# Side-chain changes at a nanobody–peptidase interface

The target is a peptidase S24/S26A/S26B/S26C domain-containing protein from Gammaproteobacteria.

Target sequence: MARQHALWMDVVGGCMAPQLNPGQRVAVINCRFYWPGDIVTFCAWDGQLLVHRMLGYRLKNGHLELVTCADRASKNDVPVRPDQVIGKVVDVNPPSNLLPVSYARRVQAIMRYCQLAWQQTRTRLKI

Starting nanobody, numbered sequentially rather than by an antibody scheme: EVQLVESGGGLVQAGGSLRLSCVASGIDIENRPLAWYRQPPGNERDWVATIFRYGEHAADSVKGRFTVSRDNAKNTLYLQMNSLEPEDTATYYCWDYNRSIWGQGTLVTVSS

A model of the two together, with the target as the first chain:
């Protein structure tokens, strides 16, 4: 069984505020799989390291992609490939109510994911 | 004090190769998220590639041509640039995500 060591990173920006604020640090671990409700750190297309909520996976052109969203955002992120993901947040210093990820947050992530998948299906069918 | 110093830039013909170096002092680069950015003449800085503990990610425009790496013993980040094109002409900077600091830059000019 592989042992994971956390990588500590500084929080910049306020897209996950008030749960994560500039000046806090997050510890991340790389995982084989991530689950709805997890908070993941990934390298965006413009090189920014973002800390957003995992909603679920989607399959596109034979490849798995993560669907993520900042808690404060009204729209989902551009889909994230697994090789862009640094890891999931497992600790925050100073402490935050972002962790532990509550059961309610995981259900909300699943519900949000299903809502988006349904909307995409309806759009394709109505063309 | 924490410093990043880029080097290895110069004039190169299209199709050629260069390797850039970024020597860090005051920090240990091992397992740190670090990046290369570039600023073409008269334009904004564009992301090139990022290396982190368990992987790396590069901009689509350079994927397959540029490779980021590090040598922990020398505390140095590298950018290997192959198949250079005139559009790659820019000042190249290294970036440390944790301290939010830039190097001074190294100029790469790719002639056609």
């Amino acid at each position: 069984m592989a042992r994971q060591h956390a990588l500590w990173m500084d929080v910049v920006g306020g897209c996950m505020a008030p749960q994560l604020n500039p000046g806090q640090r997050v510890a991340v671990i790389n995982c084989r799989f991530y689950w709805p409700g997890d908070i993941v750190t990934f390298c965006a297309w413009d090189g920014q390291l973002l800390v957003h909520r995992m909603l679920g996976y989607r399959l596109k052109n034979g490849h798995l992609e993560l669907v993520t969203c900042a808690d404060r955002a009204s729209k989902n992120d551009v889909p994230v490939r697994p090789d862009q993901v640094i890891g999931k947040v497992v600790d925050v210093n100073p402490p935050s109510n972002l962790l532990p990820v509550s059961y309610a947050r995981r259900v909300q992530a699943i519900m949000r994911y299903c809502q988006l998948a349904w909307q995409q299906t309806r759009t394709r069918l109505k063309i | 004090e924490v410093q990043l110093v880029e080097s290895g830039g110069g004039l190169v013909q299209a199709g050629g190769s260069l390797r850039l170096s970024c020597v860090a002092s005051g920090i240990d680069i091992e397992n740190r998220p670090l990046a290369w950015y570039r600023q073409p003449p008269g334009n904004e800085r564009d992301w090139v590639a990022t290396i982190f503990r368990y992987g790396e990610h590069a901009a689509d425009s350079v994927k397959g041509r540029f490779t980021v790496s590090r040598d922990n013993a020398k505390n140095t980040l590298y950018l290997q640039m192959n198949s250079l094109e005139p559009e790659d002409t820019a000042t190249y900077y290294c970036w440390d995500y944790n301290r939010s600091i830039w190097g001074q830059g190294t100029l790469v000019t790719v002639s056609s």

All structures and binding outcomes described here are computed predictions, and none has been measured.

## CDR2 and its neighbouring loops

The first variant makes three changes in the binder's CDR2: F52W, R53K and H57I. Beforehand, F52 rests against target I86, R53 hydrogen-bonds to the backbone of target H5, and H57 meets target C43 and Q84. The modelled interface improves, and this variant becomes the parent sequence, on which further changes are built. W52 adds target L7 and I57 adds target D83, while K53 gives up the hydrogen bond. Broader packing may outweigh that loss, although no single change can be credited.

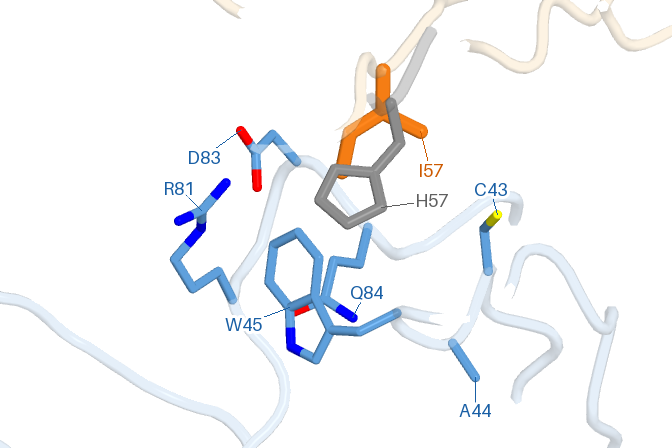
H57I beside target C43, D83 and Q84, with the old side chain in gray, the new one in orange and target residues in blue. These views use one predicted model apiece and draw its polar contacts as dashes; only those that persist from model to model count as bonds in the text.

W52L puts a smaller aliphatic group in place of the indole touching target L7 and I86. It is predicted to be tolerated, with no clear gain, so the parent sequence stands. L52 meets target Q84 and I86, and contacts shift elsewhere: binder P33 trades target L49 for I86, and a hydrogen bond to target R25 appears as one to target H5 disappears. These shifts may offset one another.

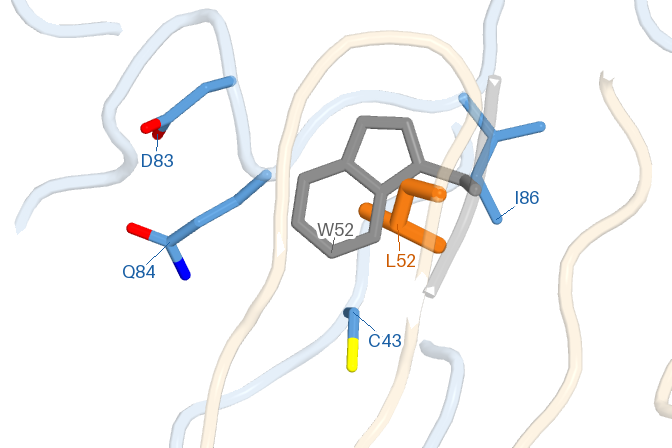
W52L near target C43, D83, Q84 and I86, with the old binder laid onto the new pose.

Binder Y54 lies against target H5 and N30 and hydrogen-bonds to the H5 backbone. With Y54W, the variant scores far above the parent sequence and replaces it. The tryptophan lacks that hydrogen bond but spreads across target L7, V28, I29 and N30. Covering this largely nonpolar strand surface with a broad ring is probably worth more than the polar contact.

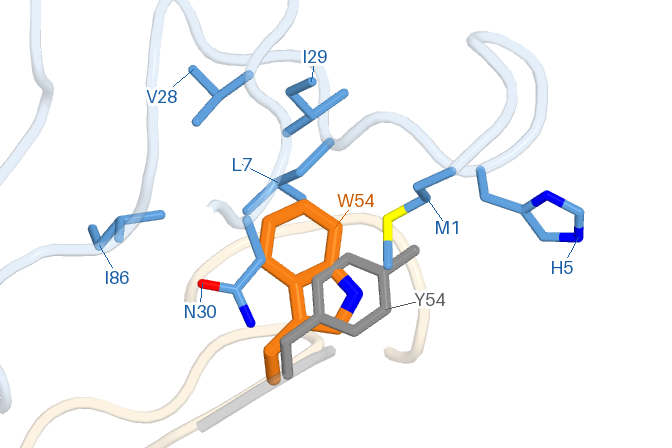
Y54W among target H5, L7, V28, I29 and N30.

The next variant combines N31D and P33E in CDR1 with Y97W in CDR3. In the parent sequence, N31 grazes target L7, P33 sits against target M9 and L49, and Y97 contacts target G47 and L49, hydrogen-bonding to the G47 backbone. The combination is predicted to be severely damaging and is dropped. The variant cannot be placed reliably on the target, so its contacts are unknown. A carboxylate beside nonpolar M9 and L49 is one plausible cause, and loss of the tyrosine is another.

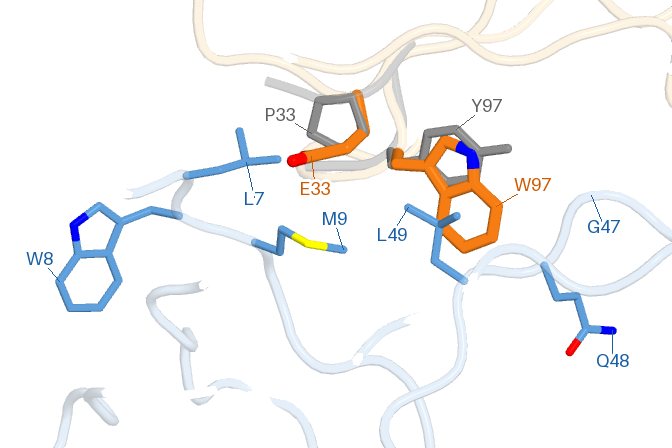
Y97W and P33E near target L7, M9, G47 and L49, with the variant laid onto the earlier design's pose.

T50I enlarges a CDR2 residue that touches target C43 and removes its hydroxyl. This is predicted to impair binding, and threonine stays. I50 reaches target L49 as well as C43, but binder I57 loses target W45, and binder N98 loses its packing and hydrogen bond with target D10. The extra bulk may nudge the binder away from these other contacts.

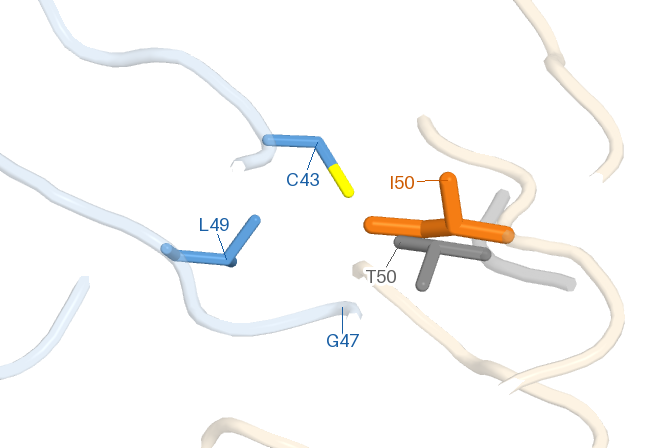
T50I beside target C43, G47 and L49.

R32N, W52F and W54Y are made together. Binder R32 only brushes target L7, W52 contacts target I86, and W54 covers target L7 and V28 through N30. The modelled interface deteriorates, leaving the parent sequence in place. N32 has no steady partner, and F52 still meets I86. Y54 bonds to the backbone of target H5 as binder K53 ceases to, but it no longer covers L7 or V28. That smaller footprint probably contributes, given the earlier result for Y54W alone.

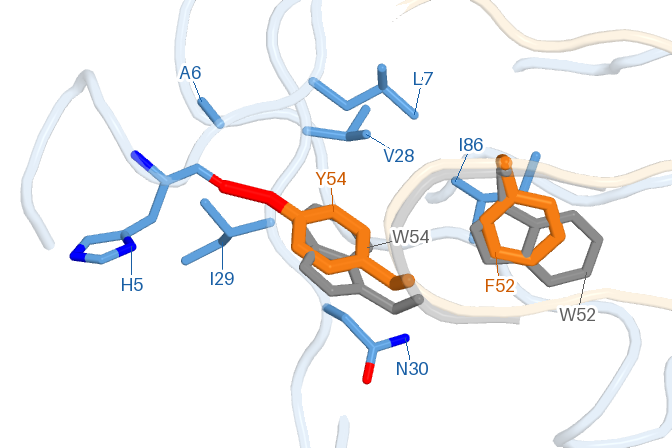
W54Y and W52F with target H5, L7, V28, I29, N30 and I86.

I57V trims one carbon from a binder side chain that reaches target C43, W45, D83 and Q84. The variant scores about level with the parent sequence, which is retained. Valine keeps only C43, while binder W54 gains a hydrogen bond to the backbone of target I86 and binder N98 loses one to target D10. Either the wider reach of isoleucine matters little or the new bond compensates.

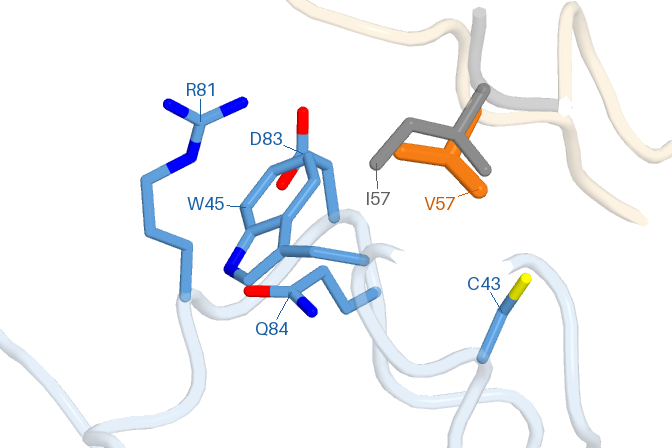
I57V beside target C43, W45, D83 and Q84.

Changes in all three loops come together in R32V, W52Y and N98L. Binder R32 skims target L7, W52 leans on target I86, and N98 hydrogen-bonds to the backbones of target W8 and D10. This variant scores far below the parent sequence and is discarded. V32 remains marginal and Y52 touches L7 and I86, but L98 makes neither hydrogen bond, and binder P33 loses target M9. The missing bonds and the replacement of the indole could both contribute.

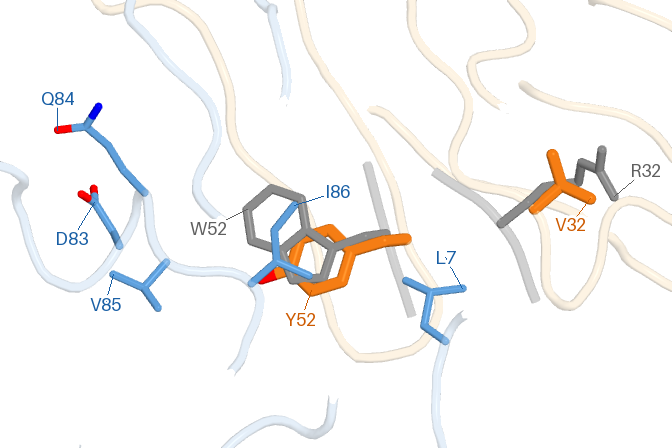
W52Y and R32V near target L7, Q84 and I86.

## CDR1 and the surface around target L7

P33V alters the binder residue that sits against target M9 and L49. The change is predicted to be advantageous and is carried into the parent sequence. Valine keeps both contacts and adds target L7, although binder K53 loses its hydrogen bond to the backbone of target H5. A small, branched hydrocarbon appears to fit this cluster of nonpolar side chains more fully than the proline ring does.

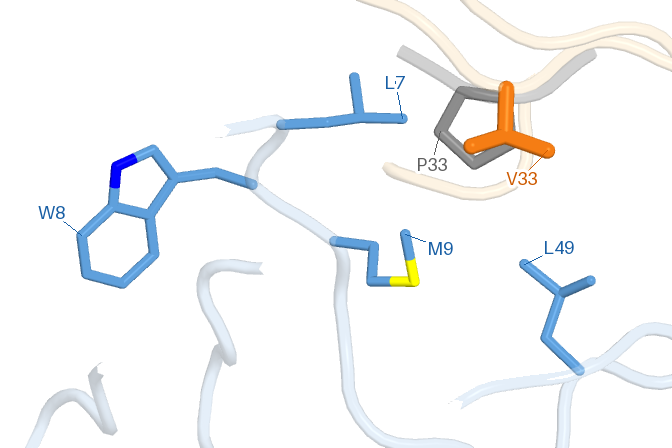
P33V among target L7, W8, M9 and L49.

Next door, R32K preserves the positive charge of a binder residue that makes only glancing contact with target L7. Predicted binding is essentially unchanged, and arginine is kept. Lysine is just as peripheral, which suggests that the interface makes no particular use of the guanidinium group.

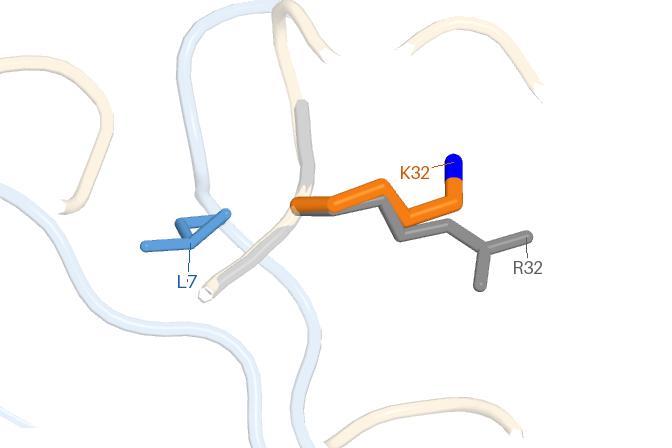
R32K next to target L7.

Another variant joins R32P with I57Y and N98F. Binder R32 lies at the edge of target L7, I57 spans target C43, W45, D83 and Q84, and N98 hydrogen-bonds to the backbone of target W8. Together the changes are predicted to impair binding, and none is adopted. P32 has no lasting contact, Y57 loses W45, and F98 lies against target M9 and D10 without the hydrogen bond. The result fits a preference for a polar residue at binder position 98, but a proline-constrained loop or the bulkier Y57 could also be responsible.

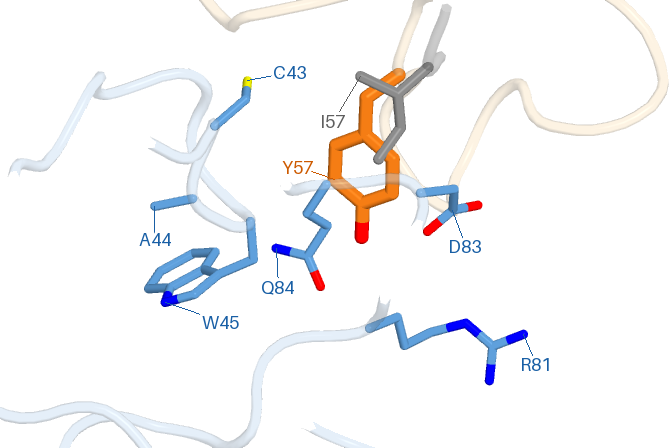
I57Y beside target C43, W45, D83 and Q84.

## CDR2 from residue 52 to residue 57

W52F, now made alone, shrinks the binder's aromatic ring next to target I86. The modelled interface deteriorates sharply, so tryptophan remains. Phenylalanine still touches I86, yet binder V33 loses target L7 and binder I57 loses target D83. The indole may help to position its neighbours, though these modest contact losses hardly explain so large an effect.

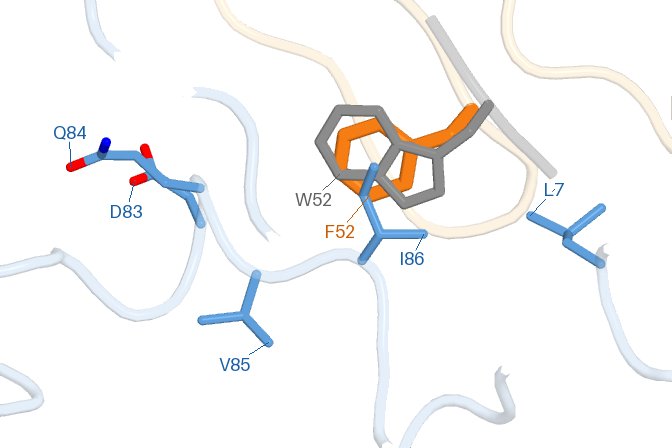
W52F near target L7, D83, Q84 and I86.

E56H removes a negative charge from a binder residue just within reach of target D83. The change is predicted to be tolerated but offers no advantage, and it is not kept. Histidine makes equally little contact with D83, so any repulsion between the two carboxylates is probably too weak for its removal to matter.

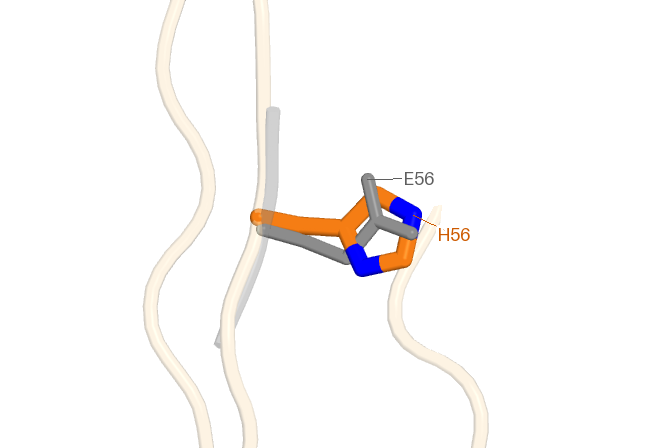
E56H on the binder, with no target residue close enough to be drawn.

With W52T, a small polar side chain replaces the binder's indole against target I86. The variant scores below the parent sequence and is set aside. T52 contacts target L7 and I86, and gains elsewhere include a salt bridge from binder D60 to target R81, while binder I57 loses target W45. The contacts do not readily explain the decline. Nor does size alone, since threonine costs less than phenylalanine, and leucine is tolerated in an earlier parent sequence.

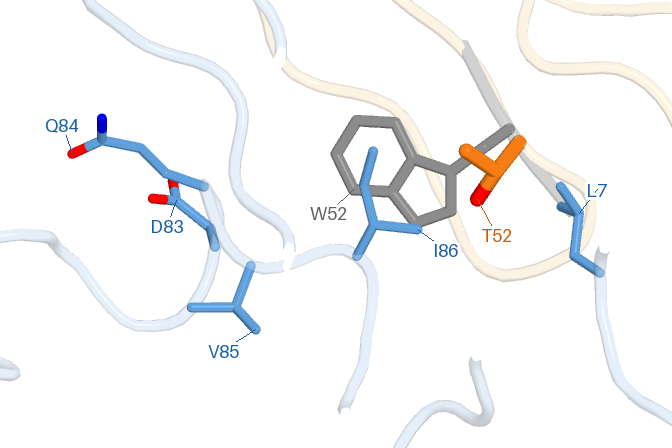
W52T near target L7, D83, Q84 and I86.

K53R restores the binder's original arginine where lysine only skirts target H5 and L7. The modelled interface is about as good as before, and lysine stays. Arginine hydrogen-bonds to the H5 backbone and rests against L7, perhaps gaining no more than it costs to order and desolvate a flexible, charged side chain. This also suggests that the first variant owes its improvement mainly to position 52, position 57 or both.

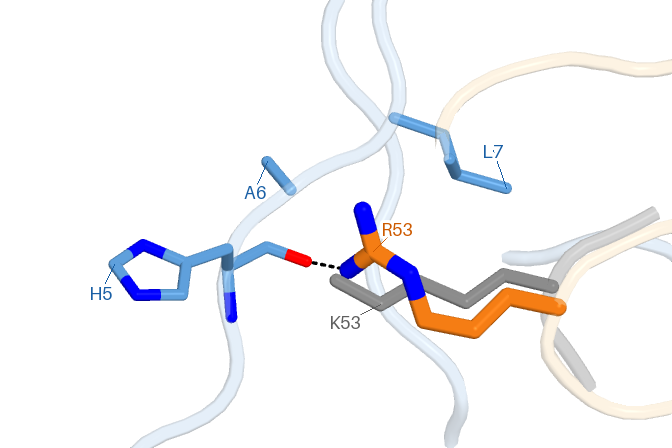
K53R beside target H5, A6 and L7.

I57T introduces a hydroxyl where the binder meets target C43, W45, D83 and Q84. Its predicted effect is neutral, leaving the parent sequence as it is. Threonine keeps all but W45 and forms a hydrogen bond to D83, while binder V33 loses target L7. This partly polar site seems to accept a beta-branched residue whether or not it is hydrophobic.

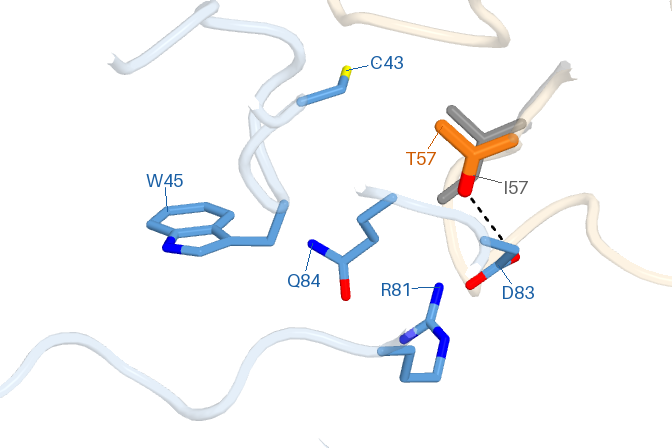
I57T beside target C43, W45, D83 and Q84.

W54D exchanges the binder's ring over target L7, V28, I29 and N30 for a short carboxylate. It is predicted to be damaging and is not carried forward. Aspartate retains only N30, and a regained hydrogen bond from binder K53 to the backbone of target H5 does not make up the difference. As with tyrosine, poorer coverage of the nonpolar patch is the likely cost.

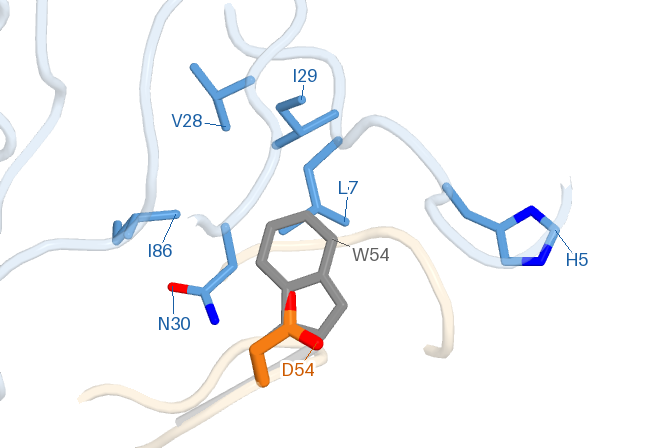
W54D among target H5, L7, V28, I29 and N30.

## The loops flanking target L49

N31Y, A58P and Y97R form the next variant. Binder N31 and A58 lightly touch target L7 and W45, respectively, whereas Y97 lies against target G47 and L49 and hydrogen-bonds to the G47 backbone. The set is predicted to impair binding, and the parent sequence is retained. Y31 stays peripheral, P58 has no stable contact, and R97 keeps L49 but bonds to the backbone of target D10 instead. Binder T50 also loses target C43, and binder I57 loses target W45 and D83. Losing the G47 bond or stiffening CDR2 with proline might each loosen this region.

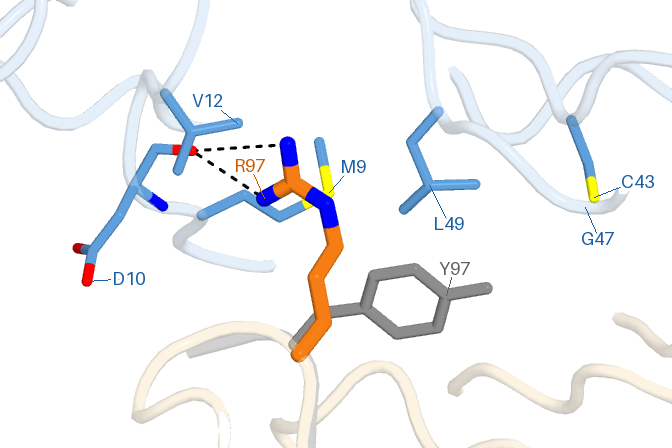
Y97R near target M9, D10, G47 and L49.

V33T swaps a methyl group for a hydroxyl on the binder residue nestled among target L7, M9 and L49. The modelled interface deteriorates, and valine is kept. Threonine makes only faint contact with these residues, although a salt bridge appears between binder D60 and target R81. Because the two side chains are so similar in shape, polarity is the probable cause.

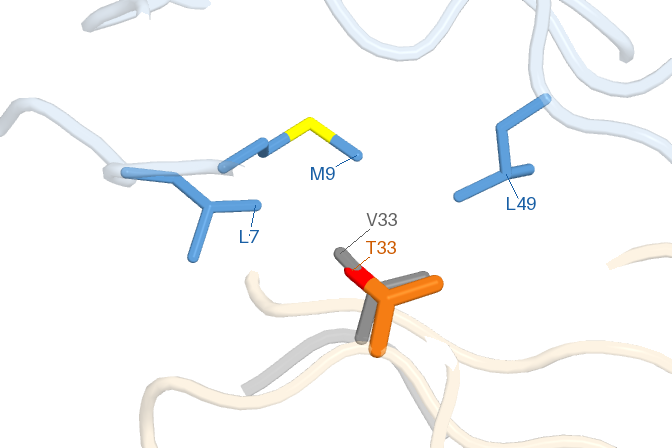
V33T among target L7, M9 and L49.

## The interface as a whole

The best design carries P33V, F52W, R53K, Y54W and H57I. It scores far above the starting nanobody, and its interface is predicted with confidence.

Final sequence: EVQLVESGGGLVQAGGSLRLSCVASGIDIENRVLAWYRQPPGNERDWVATIWKWGEIAADSVKGRFTVSRDNAKNTLYLQMNSLEPEDTATYYCWDYNRSIWGQGTLVTVSS

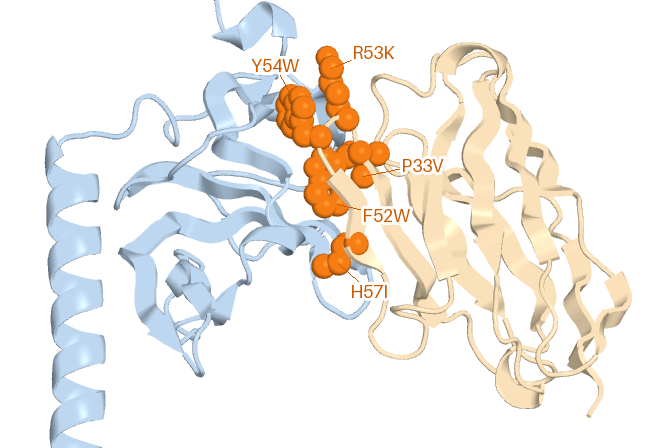
The final complex, with the target in pale blue, the binder in pale orange and side chains that differ from the start as orange spheres.

The predictions chiefly favor nonpolar coverage of the target's strands. At binder position 54 they favor a broad tryptophan ring over target L7, V28, I29 and N30, and at position 33 a compact valine among target L7, M9 and L49. Tryptophan is also favored at binder position 52 beside target I86, where only leucine matches it, and in an earlier background. Position 57 accepts isoleucine, valine or threonine against target C43.

The modelled interface also retains binder Y97 and N98, which hydrogen-bond to the backbones of target G47 and W8. Their value is less certain because they are replaced only alongside other changes. Framework W47 of the binder contacts target C43 and W45 through G47, but is never varied. There is some freedom at the binder's edge, with lysine or arginine at 32 and 53, and glutamate or histidine at 56.

The predictions argue against polar residues at binder position 33, isoleucine at 50, phenylalanine or threonine at 52, and tyrosine or aspartate at 54. They do not favor giving up nonpolar packing at 33 or 54 in exchange for a hydrogen bond or salt bridge at the rim.